Mutations in a minibinder against AF_1786

The target was the uncharacterized protein AF_1786 from Archaeoglobus fulgidus: MRSEVVNMLEYLYPLRTYLIVSGVEKPNVMTADWVVPLSFSPQLLGVAIGHSRYTHSLIKECGEFVVAVPTIELLKDVWKAGTLSGAKENKMEKLSLTLVESKKVKVPSIKECQANLECRVVKEVETGDHTLFVGEILHVTHGDAFKDGKPDINYKFVMHASFGKNFTTNSSERFEP

Starting binder: KKYDDDFDDVDAMLEKLDEAKSSDNEAFNSAVDLLEMQMFEGAADADEIRRKAEELAREYGIDLDQ

The two are predicted to dock like this:
Amino acid sequence: MRSEVVNMLEYLYPLRTYLIVSGVEKPNVMTADWVVPLSFSPQLLGVAIGHSRYTHSLIKECGEFVVAVPTIELLKDVWKAGTLSGAKENKMEKLSLTLVESKKVKVPSIKECQANLECRVVKEVETGDHTLFVGEILHVTHGDAFKDGKPDINYKFVMHASFGKNFTTNSSERFEP
Amino acid sequence: KKYDDDFDDVDAMLEKLDEAKSSDNEAFNSAVDLLEMQMFEGAADADEIRRKAEELAREYGIDLDQ
Repeated sequence: MRSEVVNMLEYLYPLRTYLIVSGVEKPNVMTADWVVPLSFSPQLLGVAIGHSRYTHSLIKECGEFVVAVPTIELLKDVWKAGTLSGAKENKMEKLSLTLVESKKVKVPSIKECQANLECRVVKEVETGDHTLFVGEILHVTHGDAFKDGKPDINYKFVMHASFGKNFTTNSSERFEP
Repeated sequence: KKYDDDFDDVDAMLEKLDEAKSSDNEAFNSAVDLLEMQMFEGAADADEIRRKAEELAREYGIDLDQ
């Protein structure tokens, strides 16, 4: 029996899971775990997108993207968005997600998500087989899972528990240090 | 111009491999999980994922056409 090399990135899991929207004339939705807040002033986040994903080319072309925050009832679409090719004409027809007009960017937002962070690319960093797109957050729309700028942890946000079809959610328990 | 534009039949192949996972074959399960993650994150294009899926199916005797 051969020993397989364990992928060491899995030691960072579980991670939150998001949907990334880009493209203006033909928008695409892709699933991504590798999203990170980067700065308070200006408010920046980063999303690492693999070079082979269609969304990579869309972000490069249009310079904008939306980070959408799903809850667990969207899990089937979260998986499909991460595995279906966005270059194919019918991907969006296979998803039960509604694209709506954003406030500050041309890239649409996702109606069913609890937050849509509208971003403009301000920097790109090549990171091996991914590009880290650094986006300035220009606007946020949100639903009931956020109140007074705070997440309601009674809502079940999507988390990728480990590699593969292995998902979980946040706990609703609060702890104080 | 090779990117993830032909993933539909690759997705079907990965579904077959995922359905073949069992608690008795952790090495196979982990290999499927890694392959799914490589596609999910875009670390490989559709042709590479297809090749790896076919190799994995051959190694473990999984019929991808059923």

All structures were modelled, and every effect came from comparing predicted interfaces, not from measurement.

The first mutant was S30R/E36Y/E41Q. Binder Ser30 had no steady contact, Glu36 rested on target Trp79, and Glu41 touched target Trp34 and His130, close to the like-charged Asp33. Computed binding went up, and this became the template for further mutations. Gln41 added a backbone hydrogen bond with target Gly50, Tyr36 also reached target Gly164 and Lys165, and Arg30 grazed target Glu4. Less repulsion and broader packing may both have helped.

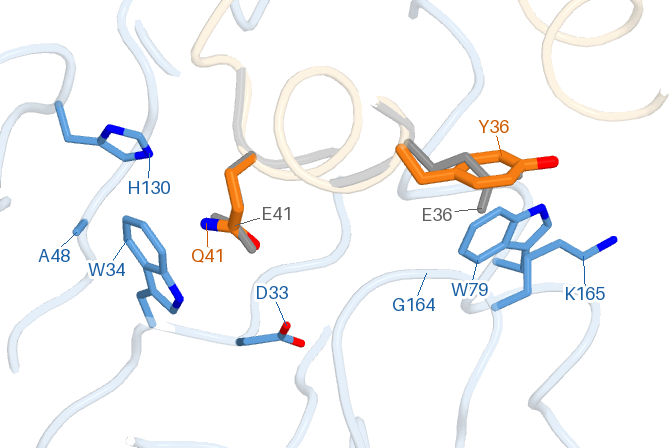
E41Q and E36Y (old side chains gray, new orange) beside target Asp33, Trp34, Trp79 and Lys165 (blue). Only one of the repeated predictions is pictured each time, with dashes for its possible hydrogen bonds; only those that persist from model to model count as bonds in the text.

In D8E/A27N/F40T, binder Asp8 had been near target Glu89, Ala27 had no steady partner, and Phe40 had nestled against target Thr31, Trp79, Gly82 and His160. Predicted affinity was about the same, so the template stayed. The binder shifted, Thr40 retained only target Trp79 and Gly82, and Glu8 met target Leu84 and formed a salt bridge with Lys94. Gains and losses probably cancelled.

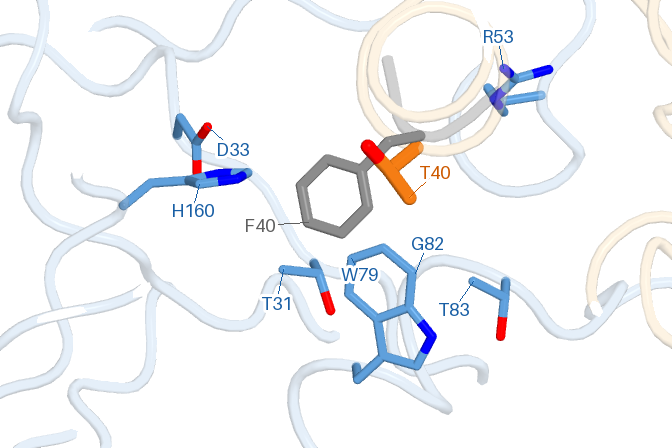
F40T among target Thr31, Trp79, Gly82 and His160.

D8E/M37S/F40T repeated two of those mutations and replaced binder Met37, which lay against target Tyr13, His160 and Phe163. Computed binding hardly moved, and the template was retained. In a shifted pose, Ser37 kept target Phe163 and hydrogen-bonded to the Gly164 backbone, while Glu8 paired with target Lys88 and Lys94. Polar contacts may have offset the lost packing.

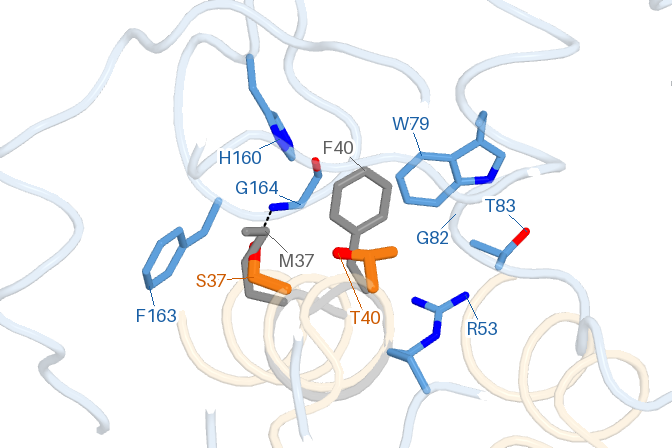
F40T and M37S near target Trp79, His160, Phe163 and Gly164.

Q41K altered only binder Gln41, which touched target Trp34, Gly50 and His130. It was predicted to diminish binding and was dropped. The binder could not be placed reliably, so no contacts explain the result, but a charge opposite to that of target Asp33 was evidently not enough.

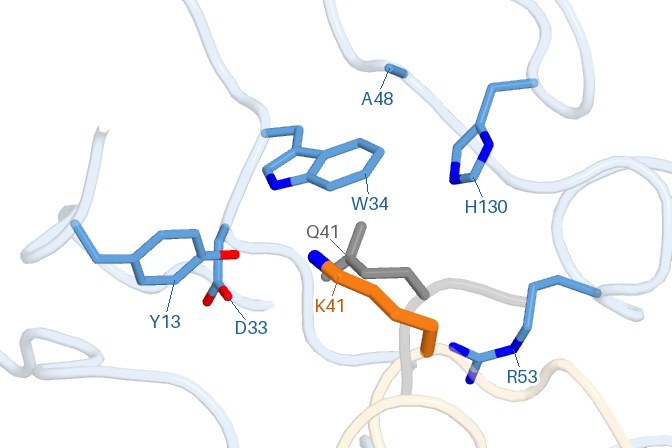
Q41K beside target Asp33, Trp34 and His130.

Y36Q/F40Q/A43Y replaced the binder's aromatic rings on target Trp79, along with loop residue Ala43, which brushed target Ser52 and Asp129. This was a poorer predicted binder and was set aside. Its pose was uncertain, leaving lost aromatic packing and a crowded loop as guesses.

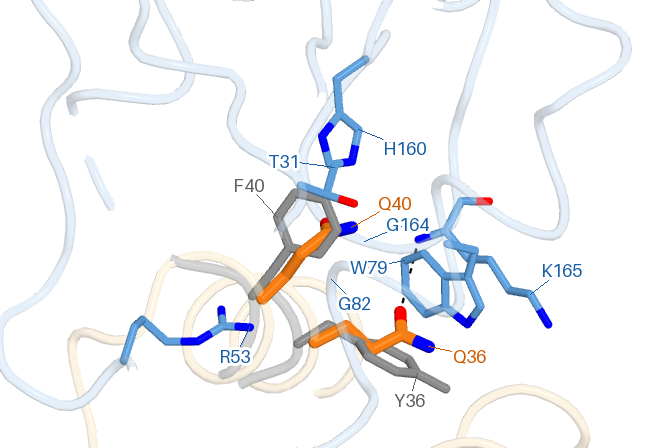
F40Q and Y36Q around target Trp79, His160 and Lys165.

D8E/E15D/F40T revisited binder Asp8 and Phe40 and shortened Glu15, a first-helix residue paired with target Lys165. Predicted affinity was higher, making this the template. The binder shifted, Asp15 kept the salt bridge, Glu8 reached target Leu84 and Lys94, and Thr40 touched only target Trp79. Since D8E/F40T had been neutral in other combinations, the shorter Asp15 may have suited the new pose, though it was never tested alone.

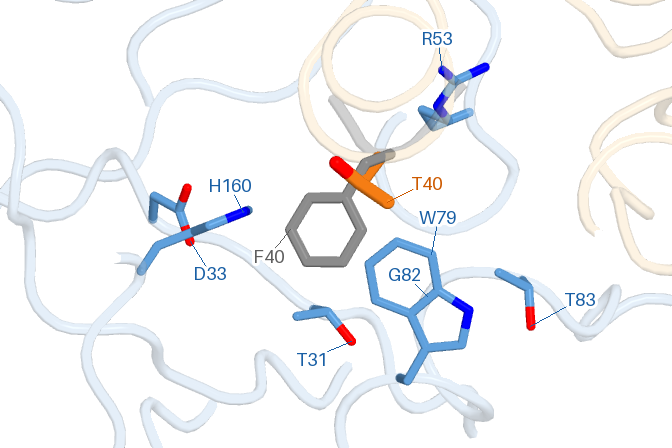
F40T with target Arg53, Trp79, Gly82 and His160.

R30Q/M37Q/Q41E changed the binder's second helix, where Arg30 now leaned on target Glu4 and Val6, Met37 on target Tyr13, His160 and Phe163, and Gln41 on target Ala32, Asp33 and Trp34. Computed binding went down, and the template stood. Gln30 made only glancing contact, Gln37 hydrogen-bonded to target Tyr13 and Asp33, and Glu41 put a negative charge back beside that aspartate. Renewed repulsion was a plausible contributor.

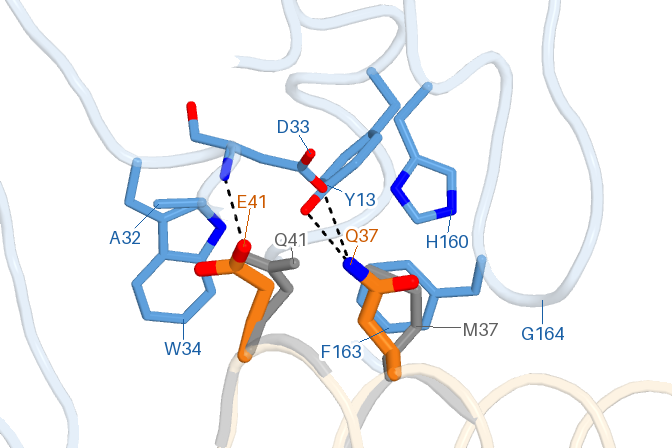
Q41E and M37Q near target Tyr13, Asp33, Trp34 and Phe163.

In D5E/D6H/D33L, binder Asp5 had hydrogen-bonded to target Tyr54 and Ser85, Asp6 had paired with target Lys88, and binder Asp33 had rested on target Phe163 and Gly164. Predicted affinity was far lower, and the mutant was discarded. No dependable pose emerged. Disrupted polar contacts may have mattered, but no single mutation could be blamed.

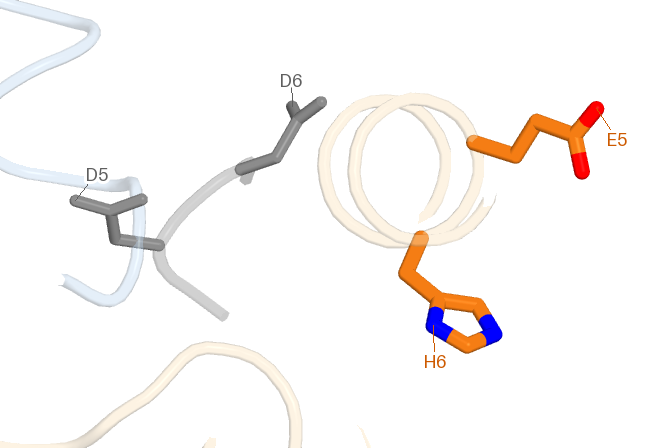
D5E and D6H, with the old binder laid onto the new pose and no target residue close enough to draw.

D11I/M37S/M39H came next. Binder Asp11 and Met39 both touched target Trp79 and Thr83, Asp11 also paired with target Lys165, and Met37 still lay against target Tyr13, His160 and Phe163. The mutant was a slightly better predicted binder and became the template. Ile11 sat on target Thr83, Ser37 bonded to the target's Gly164 backbone, and His39 skimmed target Arg53. The pose shifted, bringing binder Phe7 onto target Leu84 and Glu8 onto target Ser85, which perhaps just outweighed the losses.

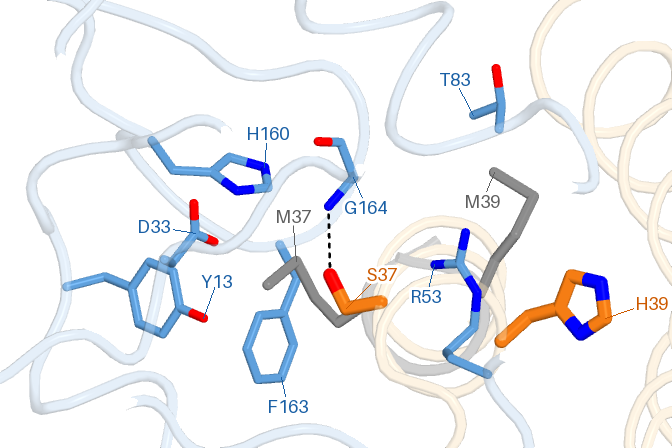
M37S and M39H near target Arg53, Thr83, Phe163 and Gly164.

E26K reversed the charge of binder Glu26, a second-helix residue with no lasting target contact. Computed binding was essentially unchanged, and the mutation was not kept. Lys26 found no partner either, which probably explains why its charge mattered little.

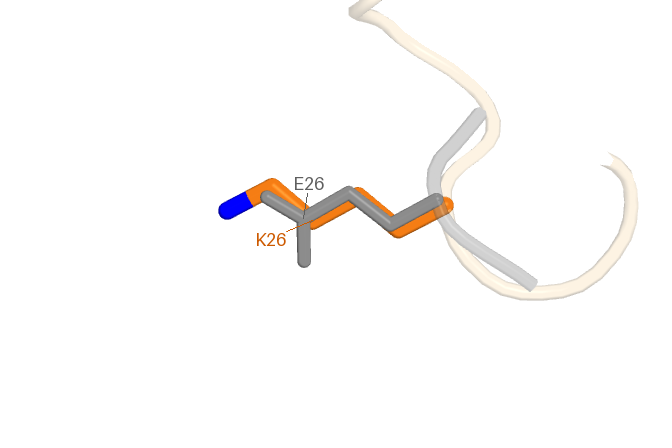
E26K, with no target residue close enough to draw.

H39W enlarged binder His39, which only brushed target Arg53. Predicted affinity was lower, so histidine stayed. Trp39 hydrogen-bonded to the target's Thr83 backbone, but binder Phe7 lost its packing against target Arg53, Thr83 and Leu84. The bulky indole seemed to displace a more useful contact.

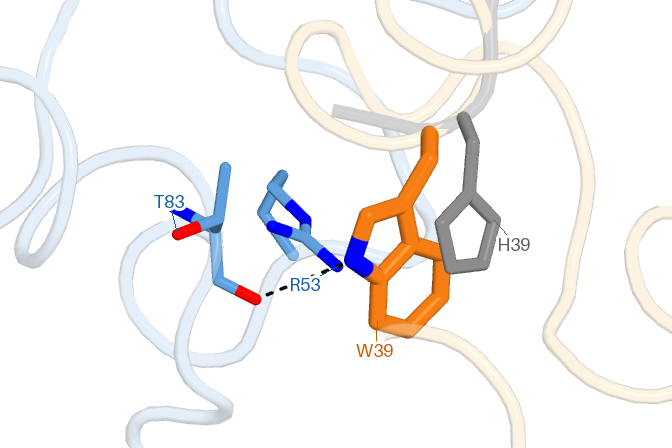
H39W beside target Arg53 and Thr83.

In D4Y/E8D/D33M, binder Asp4 had contacted target Ser85 and Ala87, Glu8 target Leu84, Ser85 and Lys88, and binder Asp33 target Phe163, Gly164 and Asn166. The combination was predicted to diminish binding and was dropped. Tyr4 spread over target Ser52 to Tyr54 and Asp8 kept the salt bridge to target Lys88, but Met33 held only target Phe163. Binder Asp15 also lost its salt bridge, so the added packing may not have repaid the polar losses.

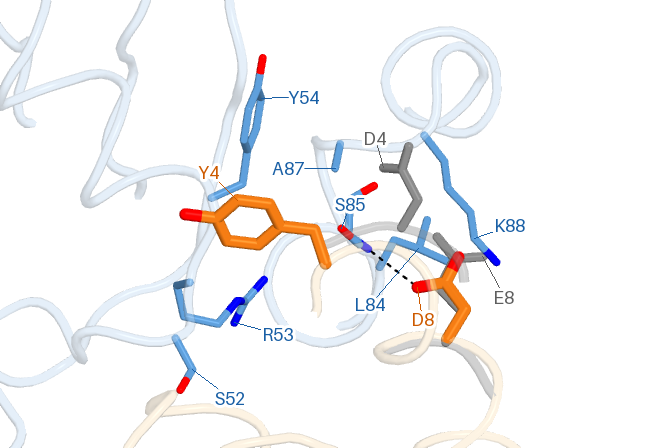
D4Y and E8D near target Arg53, Tyr54, Ser85 and Lys88, with the old binder laid onto the new pose.

A27N was then tried alone, at a second-helix position still lacking steady contact. It was predicted to boost binding and joined the template. Asn27 only grazed target Val5, while backbone hydrogen bonds appeared between binder Asp33 and target Gly164 and between binder Gly42 and target His51. The benefit was probably indirect and may have depended on context, since an earlier mutant containing A27N had been neutral.

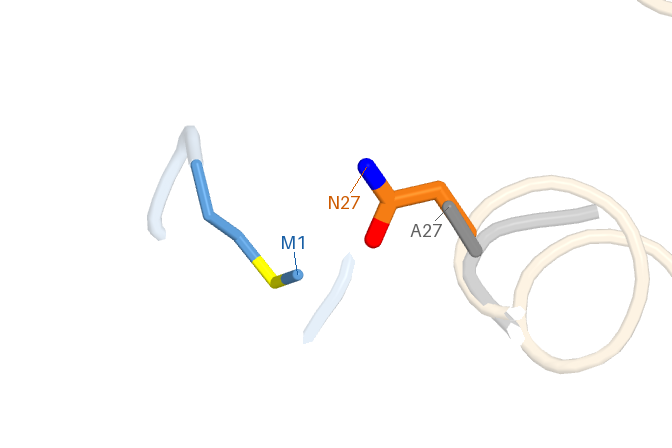
A27N with target Met1.

F7N/E8V/L34Y replaced binder Phe7 and Glu8, which together covered target Arg53, Thr83 to Ser85 and Lys88, and binder Leu34, which touched target Asn7 and Phe163. Computed binding went down sharply, leaving the template in place. In a shifted pose, Asn7 held only target Ser85, Val8 had no steady contact, and Tyr34 kept the leucine's partners. The first helix's lost packing and salt bridge were the likelier cause.

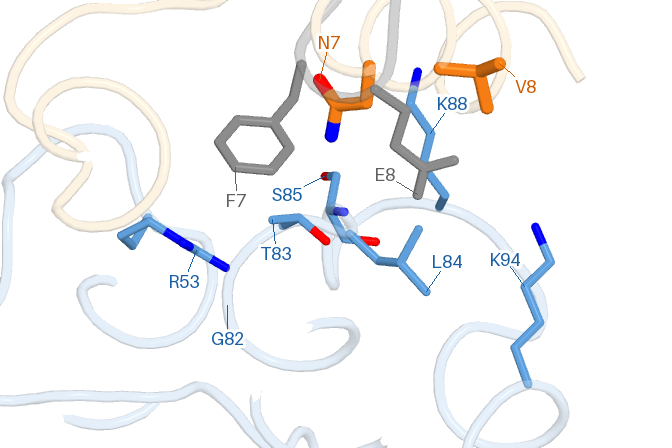
F7N and E8V near target Arg53, Leu84, Ser85 and Lys88.

In Y3D/F7D/Q41E, binder Tyr3 had rested on target Ser52, Phe7 on target Arg53 and Thr83 to Ser85, and Gln41 had contacted target Trp34, Gly50 and His130. This was a much poorer predicted binder and was not adopted. The binder shifted, Asp3 and Asp7 both paired with target Lys88, and Glu41 sat near target Asp33 without the bond to Gly50. The new salt bridges apparently could not make up for repulsion and lost aromatic packing.

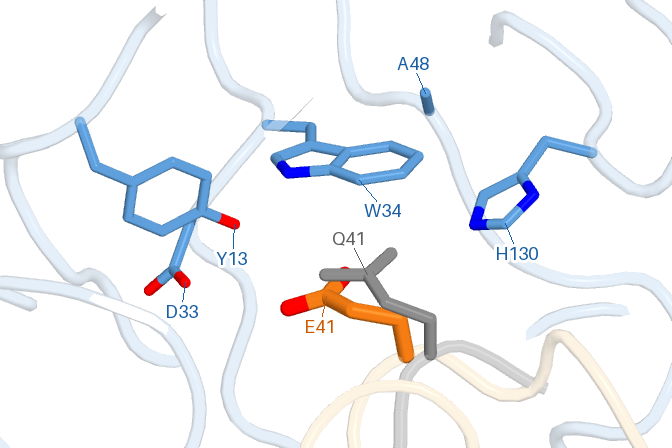
Q41E beside target Asp33, Trp34 and His130.

The best design overall carried D8E/D11I/E15D/A27N/S30R/E36Y/M37S/M39H/F40T/E41Q. Its predicted affinity was far higher than that of the start, and its interface was modelled with moderate confidence.

Final binder: KKYDDDFEDVIAMLDKLDEAKSSDNENFNRAVDLLYSQHTQGAADADEIRRKAEELAREYGIDLDQ

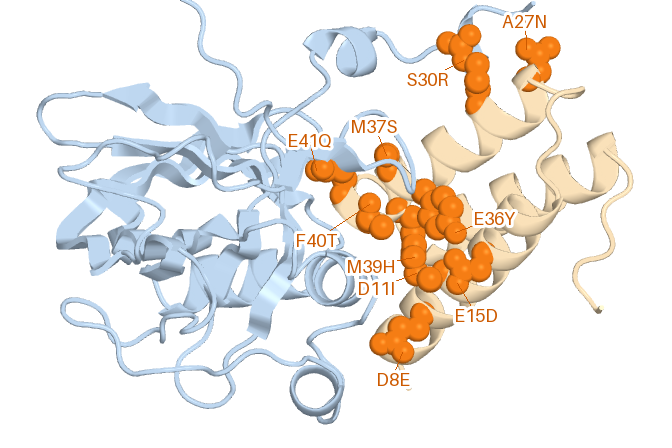
The final complex, with the target pale blue, the binder pale orange and side chains that differ from the start as orange spheres.

The predictions favored a first helix gripping the target from Thr83 to Lys88, with an aromatic ring at binder position 7, a glutamate at 8 reaching target Lys88, and a small hydrogen-bonding residue at 4. On the second helix, they favored neutral, polar Gln41 against target Trp34 and His130, aromatic Tyr36 on target Trp79, and binder Asp33, Leu34 and Ser37 around target Phe163 and Gly164. Small polar side chains sufficed at 37 and 40, asparagine helped at 27, and the binder's loop at Gly42 made backbone bonds to target His51 and Ser52.

The predictions disfavored lysine at binder position 41 and tryptophan at 39, each tested alone. Less certainly, because the evidence came from combined mutations, they also argued against glutamate at 41, a small polar residue at 7 and a hydrophobic residue at 33.